# Minibinder design against a Eubacteriales helix-turn-helix protein

The target is a helix-turn-helix protein from Eubacteriales.

Target sequence: MNSEELGKRIKEARLAKKMTQSELVGTFITRNMLSRIESGNACPSVKTLEYLAGRLDLPAGSLISDEVQGEEDPDRNAQQLITVKRLYKESDYSACIKAAEKLIGSEFEDEGQAITARCCIALSEKAMNSGDKAAAIKYAKQALELSDKGIYKSREISVDATLKLSEIAGGK

Starting binder: QDSDDESYEELKKKYKKRFRAYKRVFKLLKKQTGLSSEEVAKLLKSIFPNDIFDEMIEAFILYILEN

The predicted pose of the binder on its target:
């Protein structure tokens, strides 16, 4: 987990509880330090992270995604799905796909595949717009394959991927 | 299209194990955000900007409200 991602999670959690930065920090750290942490310009110490998580009524581990020490955490897959969904909403499609790979073999494997298919459609469009036809084809083919897997089969994705492949093949 | 609209009871039975798994996701989101049940349900829907999980999430919301 990099400091930018950690800071964003802290900020989102604070805003969800409708707290100001001053309300969150109390007397433990300065508001300016929290602002730096939330923007990713400072990395909180373990003590600071535990304080902030406690004020947000969260386990400290929920703010730290992929570096969890508890190998048998019963919430690991649920937390991973939340991370995947957040990355998708942020349009960080490459990171989203990597995060979804950790759902393979879990109870959320089908969700990960469905989200990956949508990420691939978006990445194929980005590659087409930047002139990278090889990447555009790769992602469109991956989306097409994934669109027919699991419980979230998607005719919409299948048609979209097929159209993209046709455009690349016919478009010049 | 006729067979795409499964009833709540069919979805609940078909996906019982997955609904339990989603209950953990719901509890984590509620704990992490401090939001109400309705706000967390909106969050779950809004994280998927299209209809990828709409049927399942609607059935899941009914499931958690029953329990």
């Amino acid at each position: 987990m990099n400091s930018e991602e950690l800071g964003k999670r802290i900020k989102e959690a604070r805003l969800a509880k409708k707290m100001t930065q001053s309300e969150l920090v109390g007397t433990f750290i300065t508001r300016n330090m929290l602002s730096r942490i939330e923007s990713g310009n400072a990395c909180p110490s373990v003590k600071t992270l535990e304080y902030l998580a406690g004020r947000l009524d969260l386990p400290a581990g929920s703010l730290i995604s992929d570096e969890v020490q508890g190998e048998e955490d019963p919430d690991r897959n649920a937390q991973q799905l939340i991370t995947v969904k957040r990355l998708y909403k942020e349009s960080d499609y490459s990171a989203c796909i990597k995060a979804a790979e950790k759902l393979i073999g879990s109870e959320f494997e089908d969700e990960g595949q469905a989200i990956t298919a949508r990420c691939c459609i978006a990445l194929s469009e980005k590659a087409m717009n930047s002139g990278d036809k090889a990447a555009a084809i790769k992602y469109a083919k991956q989306a097409l394959e994934l669109s027919d897997k699991g419980i979230y089969k998607s005719r919409e994705i299948s048609v979209d991927a097929t159209l993209k492949l046709s455009e690349i093949a016919g478009g010049k | 299209q006729d067979s795409d609209d499964e009833s709540y009871e069919e979805l609940k039975k078909k996906y019982k194990k997955r609904f339990r798994a989603y209950k953990r996701v719901f509890k984590l989101l509620k704990k992490q955000t401090g939001l109400s049940s309705e706000e967390v349900a909106k969050l779950l829907k809004s994280i998927f900007p299209n209809d990828i999980f709409d049927e399942m999430i609607e059935a899941f919301i009914l499931y958690i409200l029953e329990n």

All structures and binding outcomes here are computational predictions, and none has been measured.

## Candidate 1: L28→T

L28, in the binder's first helix, packs against target D75, A78, Q79 and I82. Compared with the starting design, which is the first baseline, the L28→T mutant looks like a step backward in predicted binding. The model finds no reliable pose for it. Threonine probably brings a polar hydroxyl to a patch better suited to hydrocarbon, and the mutation is dropped.

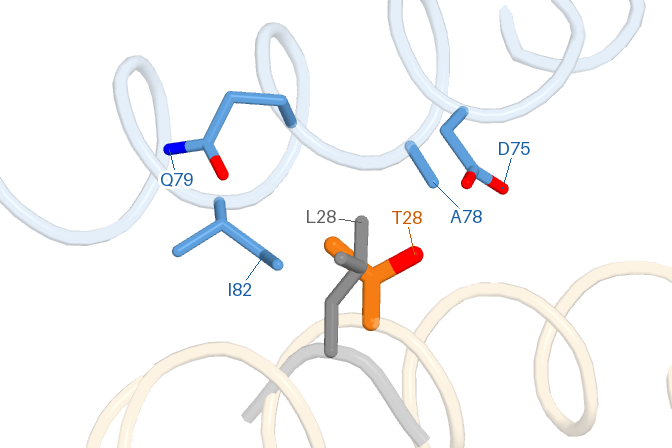
L28→T beside target D75, A78, Q79 and I82, with the old side chain gray, the new one orange and target residues blue. The close-ups each come from a single predicted structure, whose polar contacts are dashed; the text follows the consensus of the predictions, so the two can differ.

## Candidate 2: R24→F, K31→Y

In the same helix, R24 forms a salt bridge with target D75, lies against P74 and hydrogen-bonds to its backbone. K31 has no lasting contact. If the binder undergoes both mutations, its complex is predicted to form far less readily. Its placement becomes uncertain. Phenylalanine cannot replace arginine's polar bonds, a plausible cause, although K31→Y may contribute.

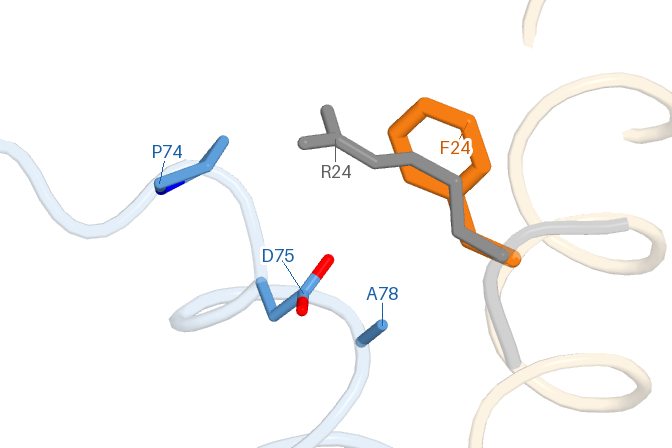
R24→F, overlaid on the baseline pose, with target P74, D75 and A78.

## Candidate 3: L28→F, L35→Y, S46→T

Binder L28 rests on the patch around target A78 and I82. Loop residue L35 makes no consistent contact, and S46, in the second helix, grazes target K89. The predicted effect of this trio is a probable impairment. No dependable pose emerges. Phenylalanine may be too bulky at position 28, but its effect is not isolated.

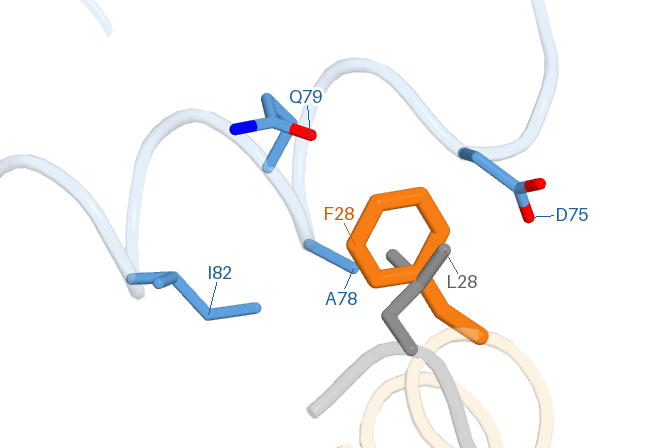
L28→F with target D75, A78, Q79 and I82.

## Candidate 4: R24→E, L44→I

Binder R24 pairs with target D75, while L44, in the second helix, has no regular partner on the target. With these mutations, the binder is expected to bind less tightly. The model cannot place it reliably. Reversing the charge opposite D75 would turn attraction into repulsion, which seems a likelier cause than the conservative change at position 44.

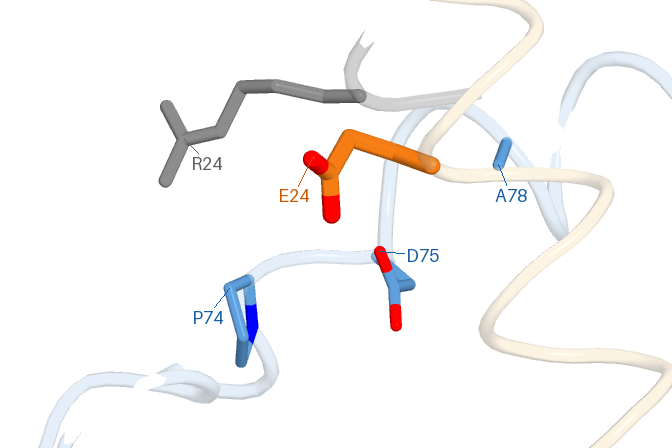
R24→E with target P74, D75 and A78.

## Candidate 5: N50→Q

N50, in the loop after the binder's second helix, only brushes target R118. N50→Q probably makes no appreciable difference to predicted binding. Glutamine finds no stable partner, and binder Y15 and Y22 lose their packing on target I151 and L81, respectively. Exchanging neutral amides at the edge of the interface apparently matters little, so the baseline stays.

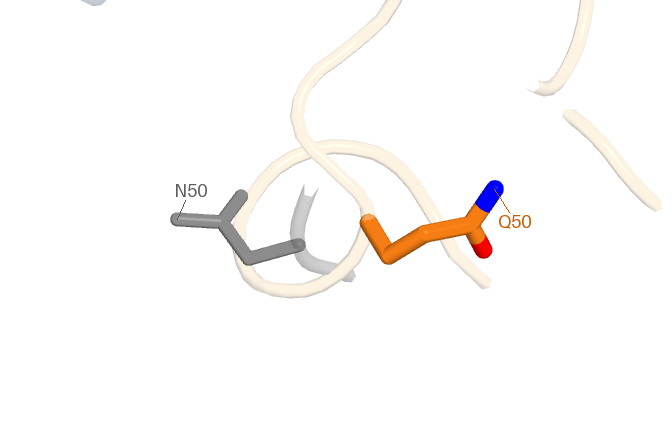
N50→Q, with the baseline binder overlaid on the new pose and no target residue near enough to draw.

## Candidate 6: L28→M, L44→Q

Binder L28 covers target D75, A78, Q79 and I82, whereas L44 makes no persistent contact. Together, the mutations make predicted binding weaker. No convincing pose results. Flexible methionine may fit the patch poorly, or polar glutamine may disturb the binder's own packing.

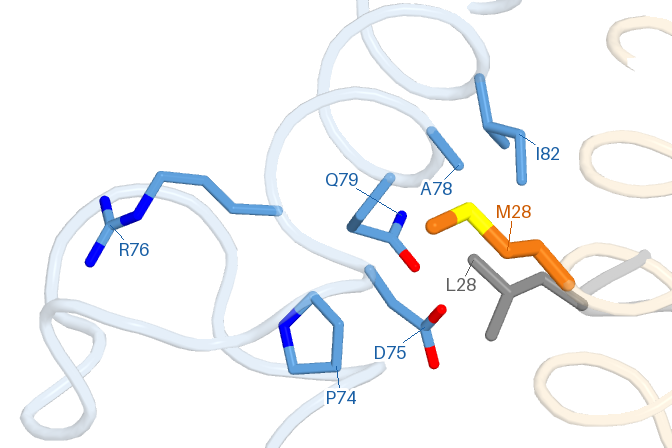
L28→M, overlaid on the baseline pose, with target D75, A78, Q79 and I82 among the residues shown.

## Candidate 7: R18→N, D51→L, F53→I

R18, in the binder's first helix, forms salt bridges with target D110 and E111, hydrogen-bonds to the E107 backbone and packs on E111 and I151. In the binder's loop, D51 lies near the like-charged target E156, and F53 packs on target E111 and Y152. This mutant looks like a setback in the predictions, which leave its position unresolved. Losing a positive charge and an aromatic ring may outweigh any relief of repulsion.

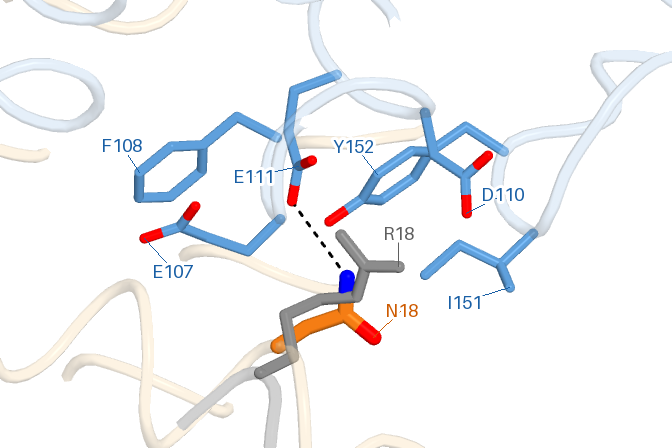
R18→N with target E107, D110, E111 and I151 among the residues shown.

## Candidate 8: Y15→K, V25→S, L44→A

In the binder's first helix, Y15 touches target I151, and V25 sits against target A78, I82 and F108. L44 has no sustained contact. If the binder takes all three mutations, the modelled complex forms much less readily. No trustworthy pose remains. Serine seems ill suited to the nonpolar patch under V25, though each mutation removes hydrophobic surface and could share the blame.

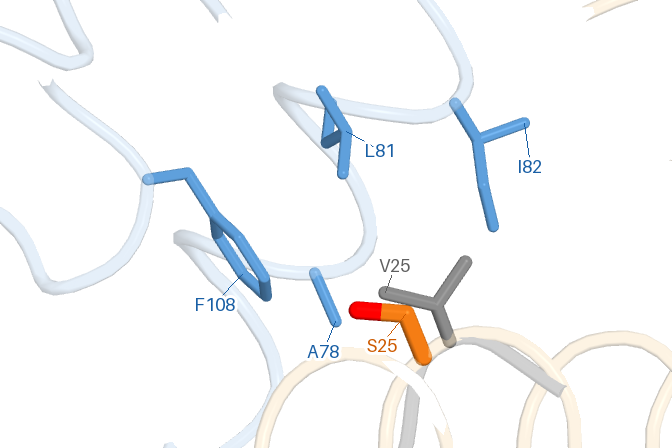
V25→S, overlaid on the baseline pose, with target A78, L81, I82 and F108.

## Candidate 9: Y15→E, Y22→Q, F53→W

Binder Y15 meets target I151, and F53 meets target E111 and Y152. Y22, in the first helix, packs on target L81, F108 and E111 and hydrogen-bonds to E111. For this combination, the prediction is a probable impairment, with no well-defined pose. Removing both tyrosine rings may cost packing, and tryptophan may crowd position 53.

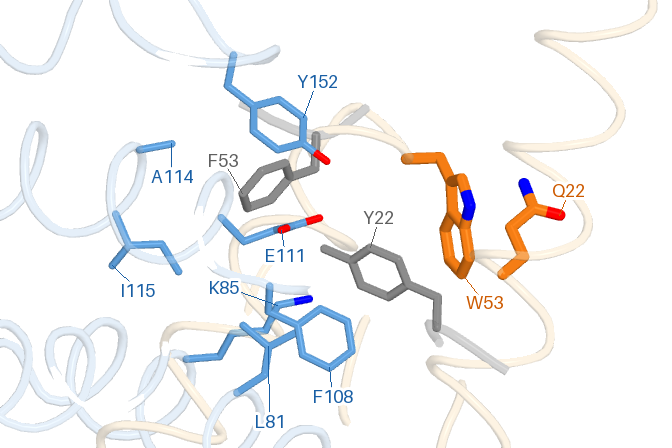
Y22→Q and F53→W, overlaid on the baseline pose, with target L81, F108, E111 and Y152 among the residues shown.

## Candidate 10: Y22→K

Binder Y22 lays its ring against target L81 and F108 and hydrogen-bonds to E111. With Y22→K, the binder is expected to bind less tightly. The model no longer settles on a pose. Lysine could in principle pair with E111, so the result suggests that a broad ring matters more here than a complementary charge.

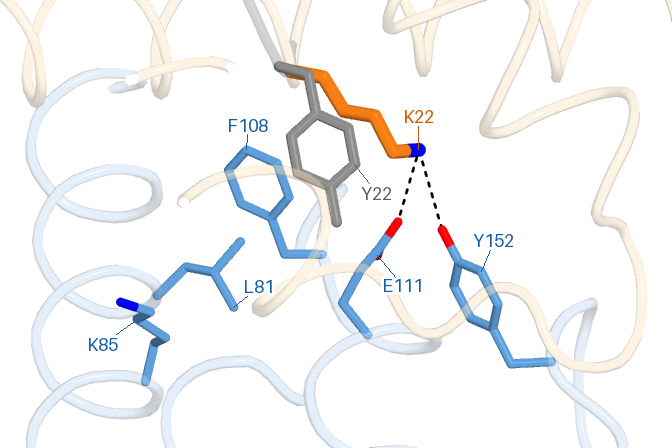
Y22→K with target L81, K85, F108, E111 and Y152.

## Candidate 11: Y22→W

The baseline still has Y22 against target L81, F108 and E111. Y22→W probably improves binding, according to the model. Tryptophan retains the packing on L81 and E111 and the hydrogen bond to E111, but loses the F108 contact. Its larger ring may fill the site better while still supplying a hydrogen-bond donor. This candidate becomes the baseline.

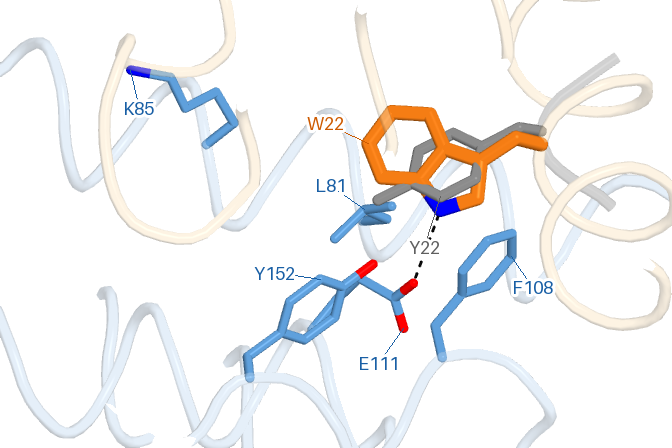
Y22→W with target L81, K85, F108, E111 and Y152.

## Candidate 12: R18→K, I47→L

Binder R18 engages target D110, E111, I151 and the E107 backbone. I47, in the second helix, packs on target K85 and hydrogen-bonds to it through the backbone. The pair makes predicted binding stronger.

K18 preserves arginine's interactions and adds packing on D110 and E111, while L47 keeps only the backbone bond. Elsewhere, binder R24 loses its hydrogen bond to target P74, and binder I52 leaves target Y152. Lysine may fit the acidic patch more snugly, but neither mutation is tested alone. Both are carried forward.

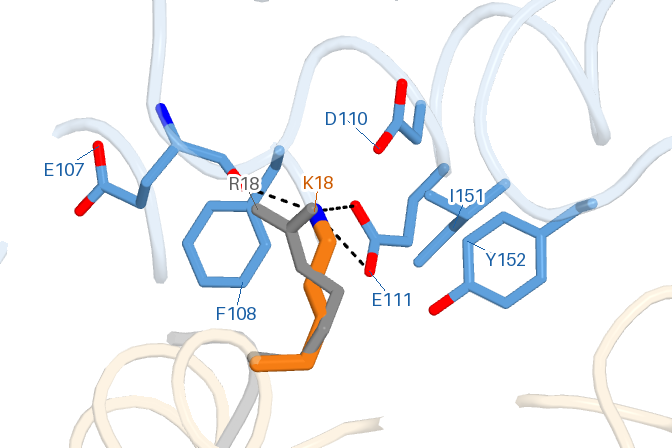
R18→K with target E107, D110, E111 and I151 among the residues shown.

## Candidate 13: A21→D, P49→G

A21, in the binder's first helix, packs on target E107 and F108. P49, at the end of the second helix, touches target K85. This mutant looks like a large improvement in predicted binding.

D21 keeps alanine's partners, and G49 makes no lasting contact. Binder F48 gains packing on target I82, while K18 loses its salt bridge to target D110. Glycine may let the backbone relax and seat F48, but the contacts do not explain so large a gain, especially with aspartate beside acidic E107. Both mutations enter the baseline.

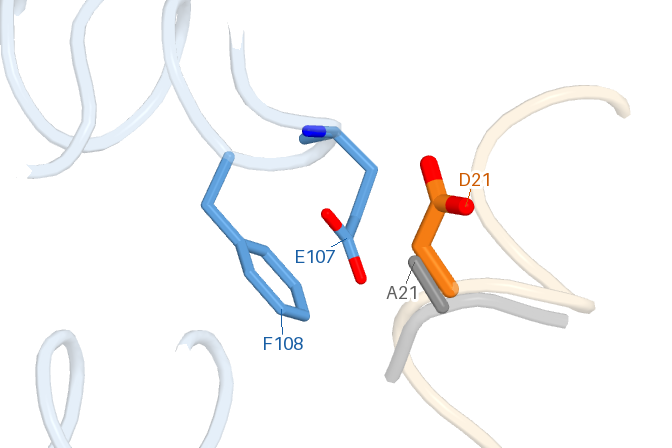
A21→D with target E107 and F108.

## Candidate 14: D2→Y, K27→L, S46→K

Binder D2, near the N-terminus, and K27, in the first helix, have no steady partners on the target. S46 makes a backbone hydrogen bond to target K89. If the binder undergoes these mutations, its complex is expected to form far less readily. No credible pose is found. A lysine at position 46 might repel K89, although the other mutations cannot be excluded.

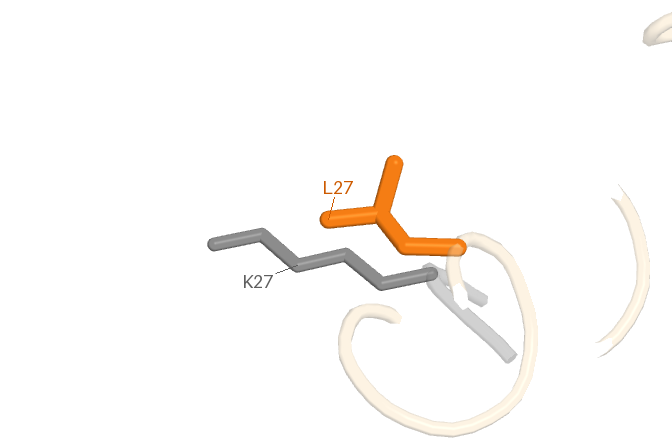
K27→L, overlaid on the baseline pose, with no target residue near enough to draw.

## Candidate 15: L28→I, Q32→M

Binder L28 now packs on target D75, A78 and Q79, and Q32, a turn along the helix, hydrogen-bonds to Q79. The computed effect of the pair is a probable impairment.

I28 keeps leucine's contacts and adds I82, but M32 has no stable partner. Binder D51 trades its salt bridge with target K85 for one with R118 and approaches the like-charged E156. The lost hydrogen bond or the shifted loop may be responsible, and the baseline is unchanged.

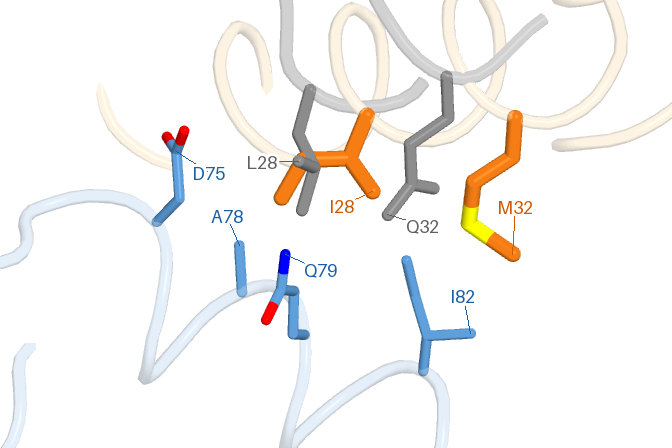
L28→I and Q32→M with target D75, A78, Q79 and I82.

## Candidate 16: K18→R, L28→V, M56→F

Binder K18 contacts target E107, E111 and I151, and L28 contacts D75, A78 and Q79. M56, in the third helix, packs on target Y152. With these mutations, the binder is expected to bind less tightly.

R18 regains the D110 salt bridge, V28 exchanges A78 for I82, and binder R24 pairs with D75. However, F56 scarcely reaches Y152, binder F48 loses target I82, and binder D21 nears the like-charged E107. These costs may outweigh the added salt bridges, so the candidate is set aside.

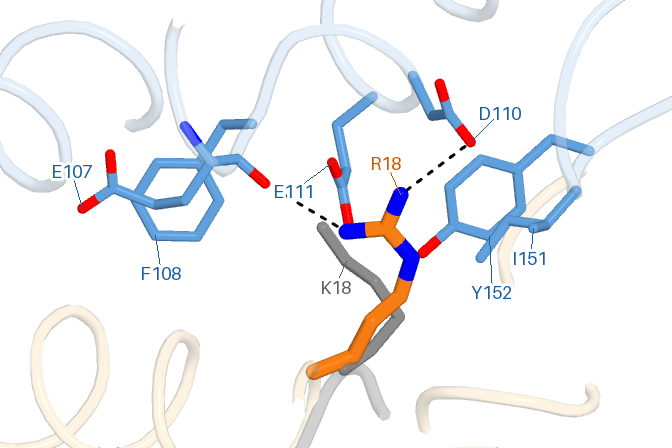
K18→R with target E107, D110, E111 and I151 among the residues shown.

## Candidate 17: V25→G, K31→G

Binder V25 packs on target A78, I82 and F108, and K31 now forms a salt bridge with target D75. In the model, this pair probably impairs binding severely. The binder cannot be placed with confidence. Glycines remove both side chains and also tend to destabilize a helix, and either effect could explain the loss.

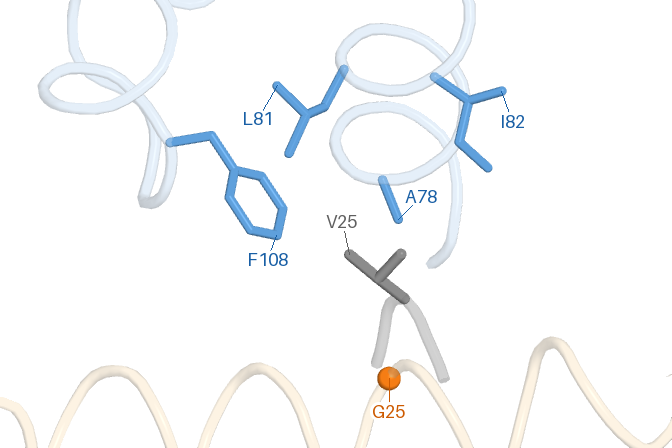
V25→G, overlaid on the baseline pose, with target A78, L81, I82 and F108.

## Candidate 18: L28→V, N50→D, D51→E

Binder L28 lies on target D75, A78 and Q79. In the loop, N50 has no consistent contact, and D51 pairs with target K85. These mutations make predicted binding stronger.

V28 packs on D75, Q79 and I82. D50 takes over the K85 salt bridge, while E51 only skims target Y88 and R118. Binder R24 gains packing on D75 and A78 and a salt bridge to D75, although Q32 loses its bond to Q79. Because valine also appears in the less favorable candidate 16, the gain may depend on the rearranged loop charges. All three mutations join the baseline.

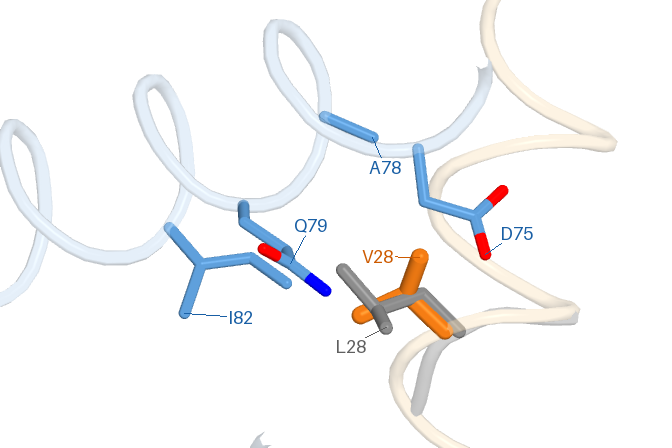
L28→V with target D75, A78, Q79 and I82, the baseline binder overlaid on the new pose.

## Candidate 19: D4→Y, E6→M, K16→P

Binder D4 and E6, near the N-terminus, and K16, in the first helix, make no lasting target contacts. This mutant looks like a wash in predicted binding. The new side chains also find no partners. Binder W22 shifts its hydrogen bond from target E111 to Y152, and Y15 loses its packing on Y152. Lying outside the interface probably explains the tolerance, though proline generally strains a helix. The baseline stays.

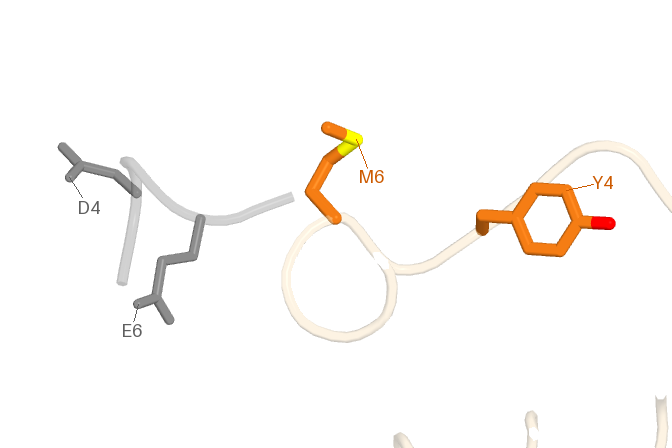
D4→Y and E6→M, with the baseline binder overlaid on the new pose and no target residue near enough to draw.

## What the predictions favor against this target

The best design is candidate 18, which carries R18→K, A21→D, Y22→W, L28→V, I47→L, P49→G, N50→D and D51→E. It has a confidently modelled interface and is predicted to bind far better than the starting design.

Final binder: QDSDDESYEELKKKYKKKFRDWKRVFKVLKKQTGLSSEEVAKLLKSLFGDEIFDEMIEAFILYILEN

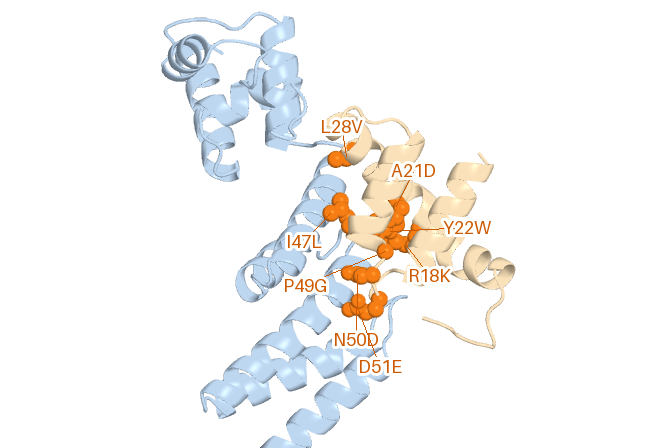
The final complex, with the target pale blue, the binder pale orange and side chains that differ from the start shown as orange spheres.

The binder's first helix carries much of the interface. The predictions favor an aromatic hydrogen-bond donor at position 22, where tryptophan, the only gain traced to a single mutation, meets target L81 and E111. Nonpolar side chains at positions 25, 28 and 29 cover the patch around target I82. Positive charges suit position 18, facing target E111, and positions 24 and 31, facing target D75.

Beyond that helix, the favored design has glycine at position 49 and an acidic residue at 50 to pair with target K85, although neither is tested alone. Hydrophobic F48, I52, F53 and M56 extend the binder's packing across target L81, I115 and Y152, with Y15 beside target I151.

The predictions disfavor lysine at position 22 and threonine at 28. Less certainly, because the evidence comes from combined mutations, they argue against removing the positive charge at 18 or 24, placing serine or glycine at 25, using phenylalanine or methionine at 28, and setting a lysine at 46 opposite target K89.